Q: What is the starting design, and how does it sit on its target?

The target, a DNA-binding protein from Actinomycetes: MTGTPVSRSRQPLPEPVATPQTAPYWEMAAAGVLALRRCSSCSAAFHGAVDCCPECGSGATGWFAASGRARLYSYVIVHRGEGGFTERTPYAVAVVELEEGPRMLTGISGIEPTPESLVLDMPLQVAFEKRGGYALPVFAPAEGVQG

The starting design, a 70-residue minibinder: QKETLRARLDEEKGYVELNYRGKTFILPLNPLEPYIAEMDVDIINKETGEVLKARAIINRKTGTVEVIVQ

A: Its fourth strand runs alongside the target's, with D40 and D42 making backbone hydrogen bonds to target I77, H79 and R80. Binder P28 rests against a hydrophobic patch including target V76 and V93, Y15 hydrogen-bonds to target R103, and the loop carrying L32 and E33 reaches target P14, F85 and Y91. All structures and binding effects here are computed rather than measured, and may be mistaken.

Q: The first trial is E33L+I44W. Would that be a gain or a loss for binding?

A: A predicted loss, so the starting design remains the incumbent, the best so far. L33 still touches target F85 but cannot keep glutamate's hydrogen bond to Y91. W44 spreads from target Y75 onto I77 and P115. The missing bond or the bulky ring could be responsible.

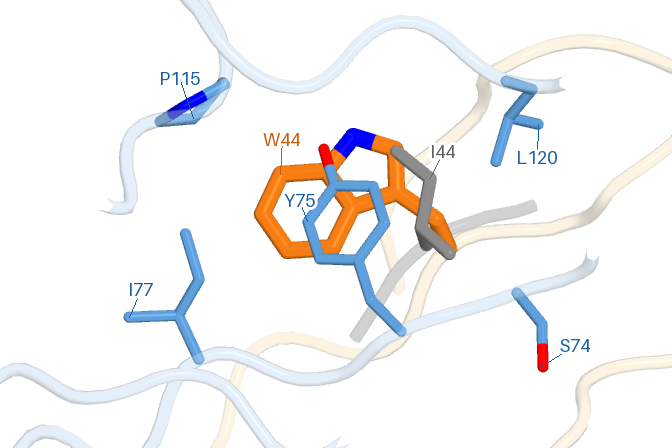
I44W beside target Y75, I77 and P115, with the old side chain gray, the new one orange and target residues blue. In every panel, a dashed line is a polar contact in that particular model; only those that persist from model to model count as bonds in the text.

Q: Hypothetically, would L32Y+I44A make the binder worse or better?

A: Better, as modelled, and the pair becomes the incumbent. Where leucine met only target P14, Y32 also reaches E15, P16, F85 and L136, a surface suited to an aromatic ring. A44 keeps contact with target Y75 and gains a backbone hydrogen bond to it, perhaps because a small side chain lets the strands close up. Either change may be the helpful one.

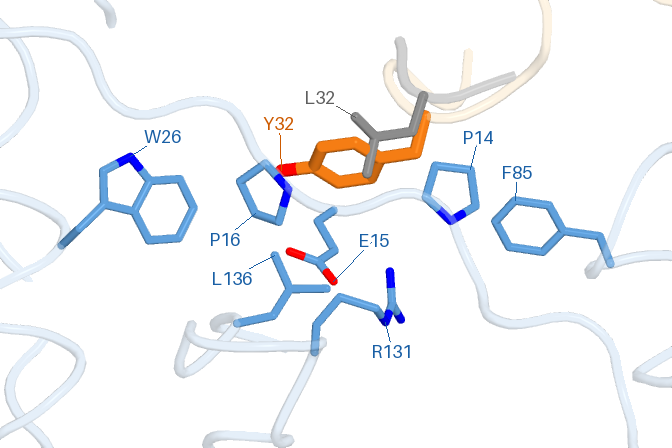
L32Y among target P14, E15, P16, F85 and L136.

Q: Quick check on I26Q+R55Y: gain, loss or wash?

A: A computed loss, so both are dropped. I26 sat against target S74, whereas the more polar glutamine only grazes Y73 through Y75. Position 55 goes from no steady contact to brushing target R80. Looser packing at 26 is a plausible cause.

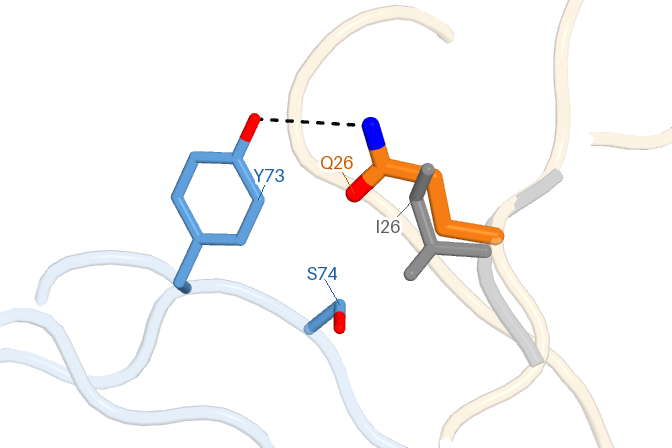
I26Q next to target Y73 and S74.

Q: Relative to the incumbent, is A44K a tighter or a looser binder?

A: Much looser, by prediction, and it is discarded. Lysine forms a salt bridge with target D121, but the backbone bond and packing with Y75 disappear, as does binder V51's contact with target P115. The salt bridge apparently cannot make up for disrupted strand pairing.

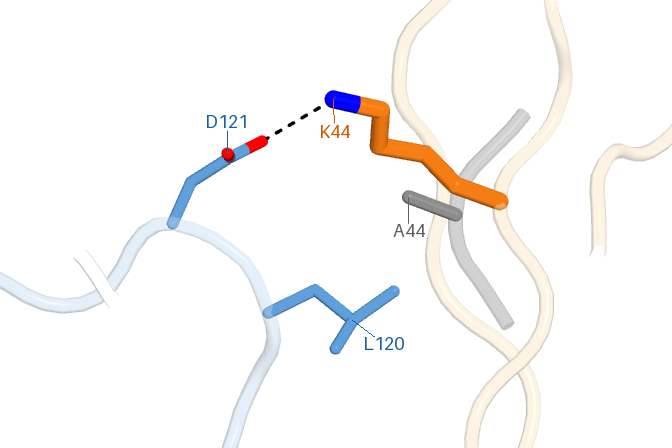
A44K near target L120 and D121, with the old binder laid onto the new pose.

Q: Is binding lost with N45A+K46R?

A: No, it is predicted to improve, making this the incumbent. Position 45 only skims target L120 before and after. R46 keeps lysine's contact with target Y73, adds a hydrogen bond to its backbone and forms a salt bridge with D121. Arginine's broad charged tip can serve several partners, so it is the likelier contributor, though it is not tested alone.

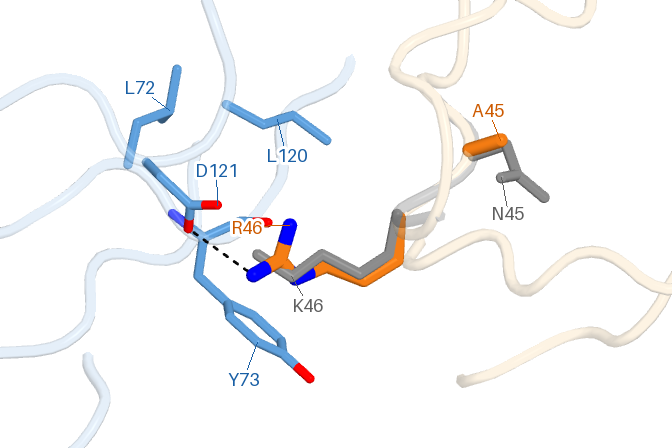
K46R and N45A near target Y73, L120 and D121.

Q: Would E38S+D40M be a gain or a loss?

A: Neither, in the model, and the incumbent stays. S38 removes a negative charge near target E82, but also a hydrogen bond to it. M40 keeps the backbone pairing with target H79 while losing contact with R80. Relief from repulsion may offset the lost contacts.

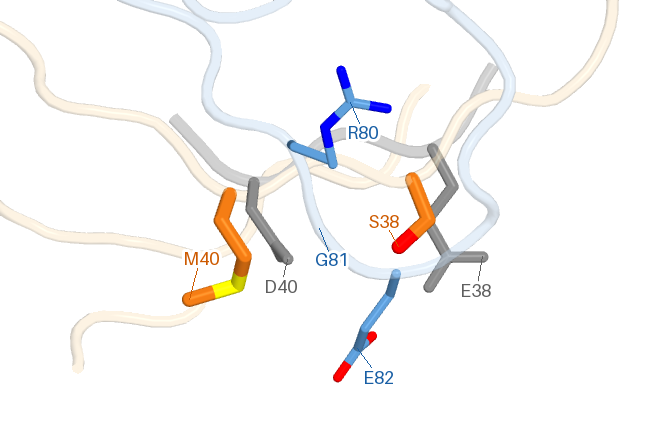
D40M and E38S beside target R80, G81 and E82.

Q: Would Y32I+E38Q make it worse or better?

A: Predicted binding is about the same, so neither is kept. I32 holds onto target P14 and touches F85, giving up E15 and P16. Q38 sheds both the repulsion and the hydrogen bond with target E82. Tyrosine may not be essential at 32, unless the changes cancel.

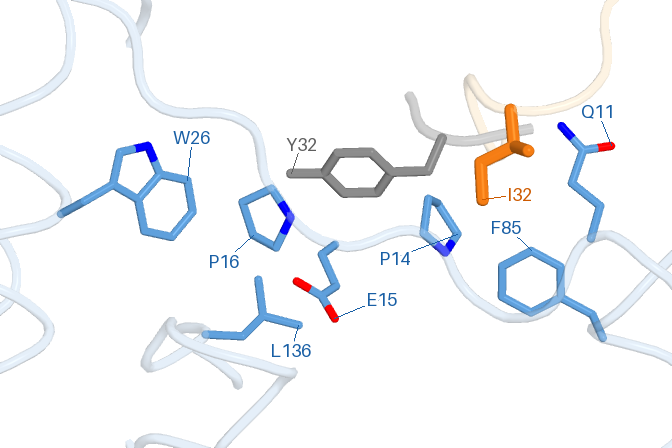
Y32I near target P14, E15, P16 and F85.

Q: And D40V+D42E: gain, loss or wash?

A: A computed wash, leaving the incumbent in place. V40 retains the backbone bonds to target H79 and R80, which need no particular side chain. E42 preserves both the pairing with target I77 and the hydrogen bond to H79, as might be expected of another carboxylate.

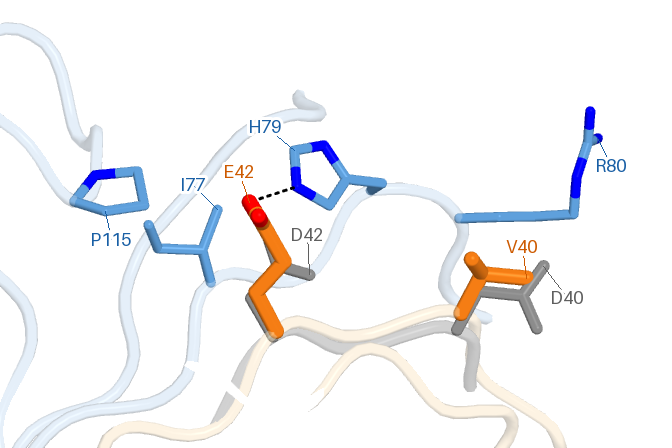
D42E and D40V along target I77, H79 and R80.

Q: Is the L29M+I43Y variant tighter or looser than the incumbent?

A: Looser, as predicted, so it is set aside. M29 hardly meets target L105, like the leucine before it, and Y43 lies against V76, as isoleucine did. These contacts do not explain the decline.

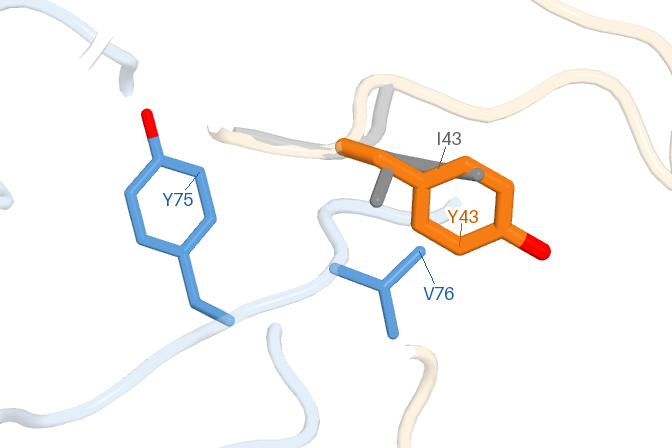
I43Y beside target Y75 and V76.

Q: Is binding lost with M39Y+D42M?

A: Yes, predicted binding declines, and the incumbent stands. Y39 keeps contact with target V78 and adds G81. M42 keeps the backbone pairing and leans on target I77, H79 and P115, but loses the hydrogen bond to H79. That polar link may matter more than extra packing, although Y39 could also be the cause.

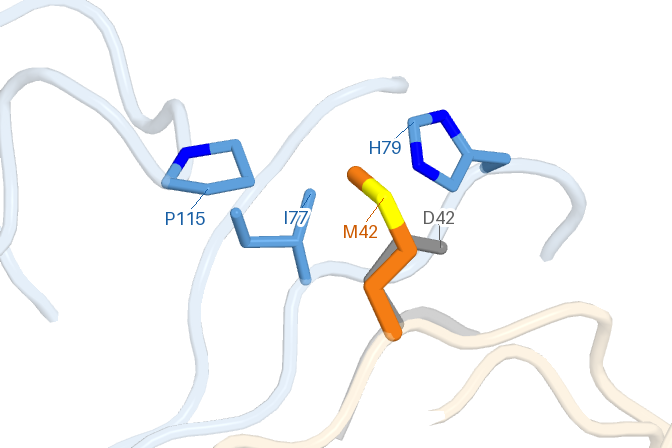
D42M among target I77, H79 and P115.

Q: Would E33W be a gain or a loss?

A: A predicted gain, and it is carried forward. In the incumbent, E33 no longer has a steady target contact. Tryptophan settles against target F85 and V93 and hydrogen-bonds to Y91. This lone change earns the credit, probably because its ring combines hydrophobic surface with a polar group, which the earlier leucine lacks.

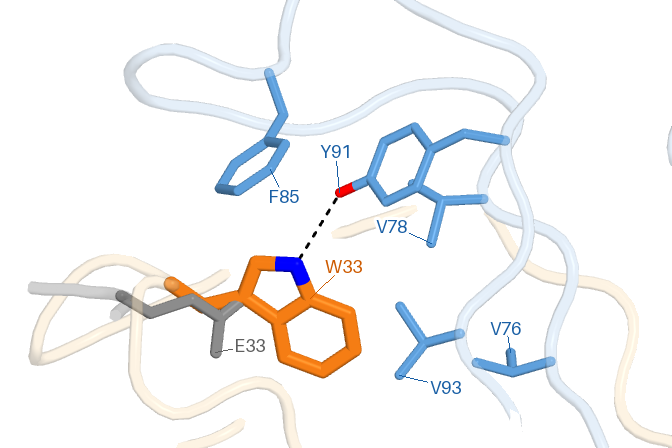
E33W among target F85, Y91 and V93.

Q: Hypothetically, would E12R make things worse or better?

A: Neither, by prediction, so it is not adopted. Neither side chain makes steady contact with the target from this loop, which probably explains why reversing the charge matters so little.

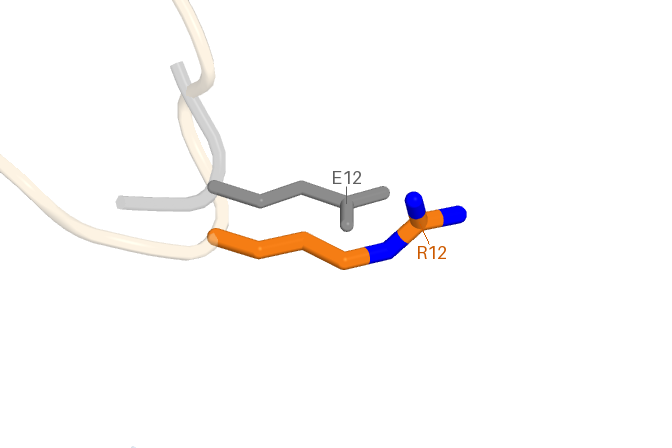
E12R, with no target residue close enough to be drawn.

Q: Quick check on L29A+V41R: gain, loss or wash?

A: A modelled loss, and both are dropped. Position 29 still only grazes target L105. V41 nestled against target V76 and V78, while arginine keeps only V76, and binder L27 loses its own contact there. A long, charged side chain probably fits this hydrophobic spot poorly.

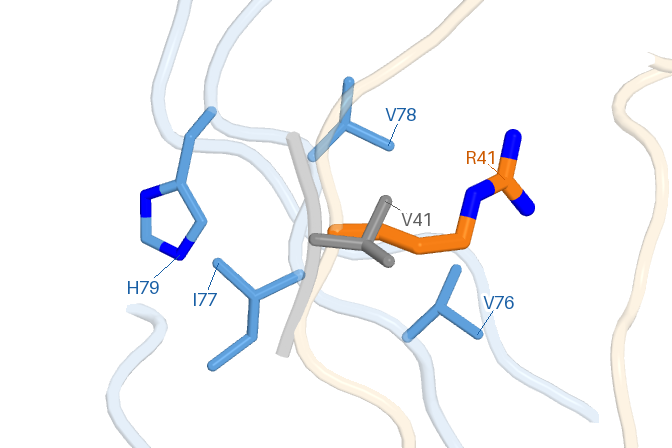
V41R beside target V76 and V78.

Q: Against the incumbent, is L29D+R55N tighter or looser?

A: Tighter, as computed, and it takes over as the incumbent. D29 is as marginal to target L105 as leucine was, and N55 brushes target R80 where arginine had no steady contact. Removing a positive charge near R80 might help, but the earlier R55Y does so too, in a losing pair. The contacts leave this gain unexplained.

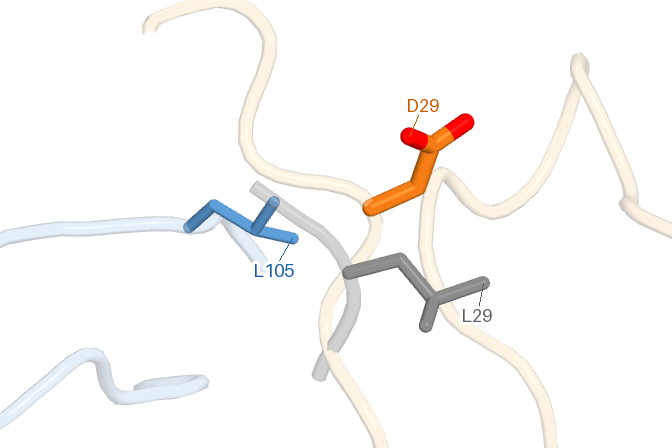
L29D near target L105.

Q: Is binding lost with D42L+R46I?

A: Yes, predicted binding falls sharply, and the pair is rejected. L42 loses the backbone pairing with target I77 and the hydrogen bond to H79. I46 loses the hydrogen bond to target Y73 and the salt bridge with D121. The pose shifts, and binder Y15's bond to target R103 goes too. Removing both polar anchors probably unseats the strand, though their shares are unknown.

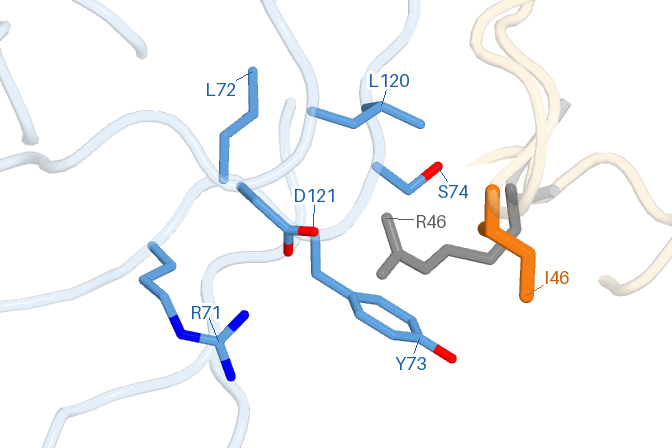
R46I near target Y73, S74 and D121.

Q: Would D29V+N30D be a gain or a loss?

A: Neither is predicted, so the incumbent holds. V29 remains on the fringe of target L105, and D30 touches V93 as the similarly shaped asparagine did. This suggests that aspartate is not specifically needed at 29.

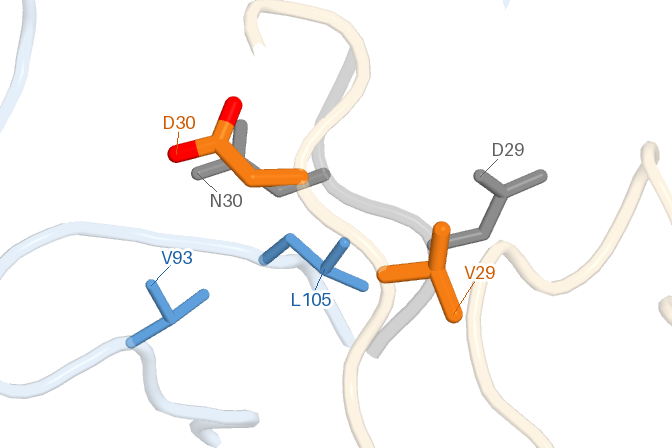
N30D and D29V near target V93 and L105.

Q: Would I36T+V41L make the binder worse or better?

A: About the same, in the model, and neither is kept. Position 36 scarcely reaches target E82 either way. L41 keeps valine's contact with target V78 and adds V76, so this spot seems to accept a somewhat larger hydrophobic residue without benefiting.

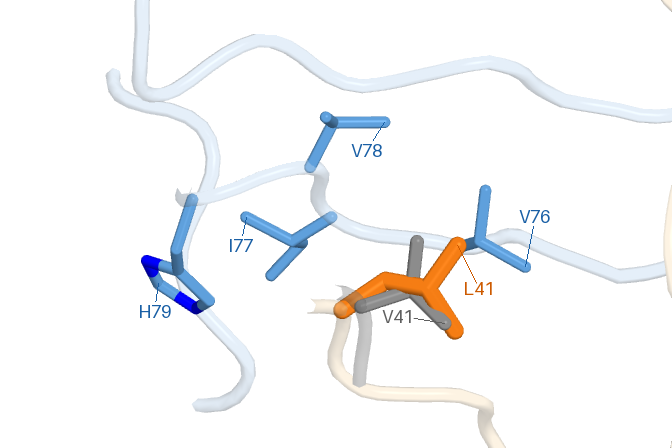
V41L beside target V76 and V78.

Q: Which design is best overall?

A: The one carrying L29D+L32Y+E33W+I44A+N45A+K46R+R55N. It is predicted to bind far better than the start, with a confidently modelled interface.

Its sequence: QKETLRARLDEEKGYVELNYRGKTFILPDNPYWPYIAEMDVDIAARETGEVLKANAIINRKTGTVEVIVQ

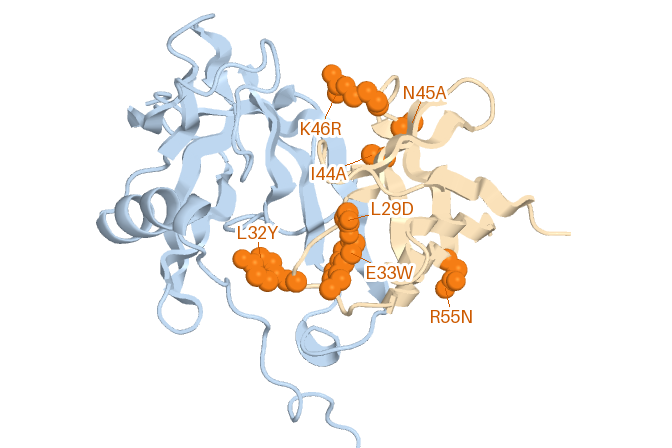
The final complex, target pale blue and binder pale orange, with side chains that differ from the start as orange spheres.

Q: What does this target want from a binder?

A: The predictions favor a strand paired along target Y75 to R80 through binder positions 40, 42 and 44. Position 40 tolerates varied side chains, while 42 does best with an acid that hydrogen-bonds to target H79, and 44 with a small residue. Just beyond, arginine at 46 ties into target Y73 and D121.

They also favor hydrophobic cover: valine or leucine at 41 against target V78, tryptophan at 33 against F85 and Y91, and tyrosine or possibly isoleucine at 32 against P14. Binder Y15 and P28 contribute contacts but are never varied.

The clearest thing to avoid is lysine at 44, along with making both 42 and 46 hydrophobic. Evidence from paired changes also cautions against tryptophan at 44, arginine at 41 and glutamine at 26. Added contacts do not appear to pay when they cost the strand its hydrogen bonds.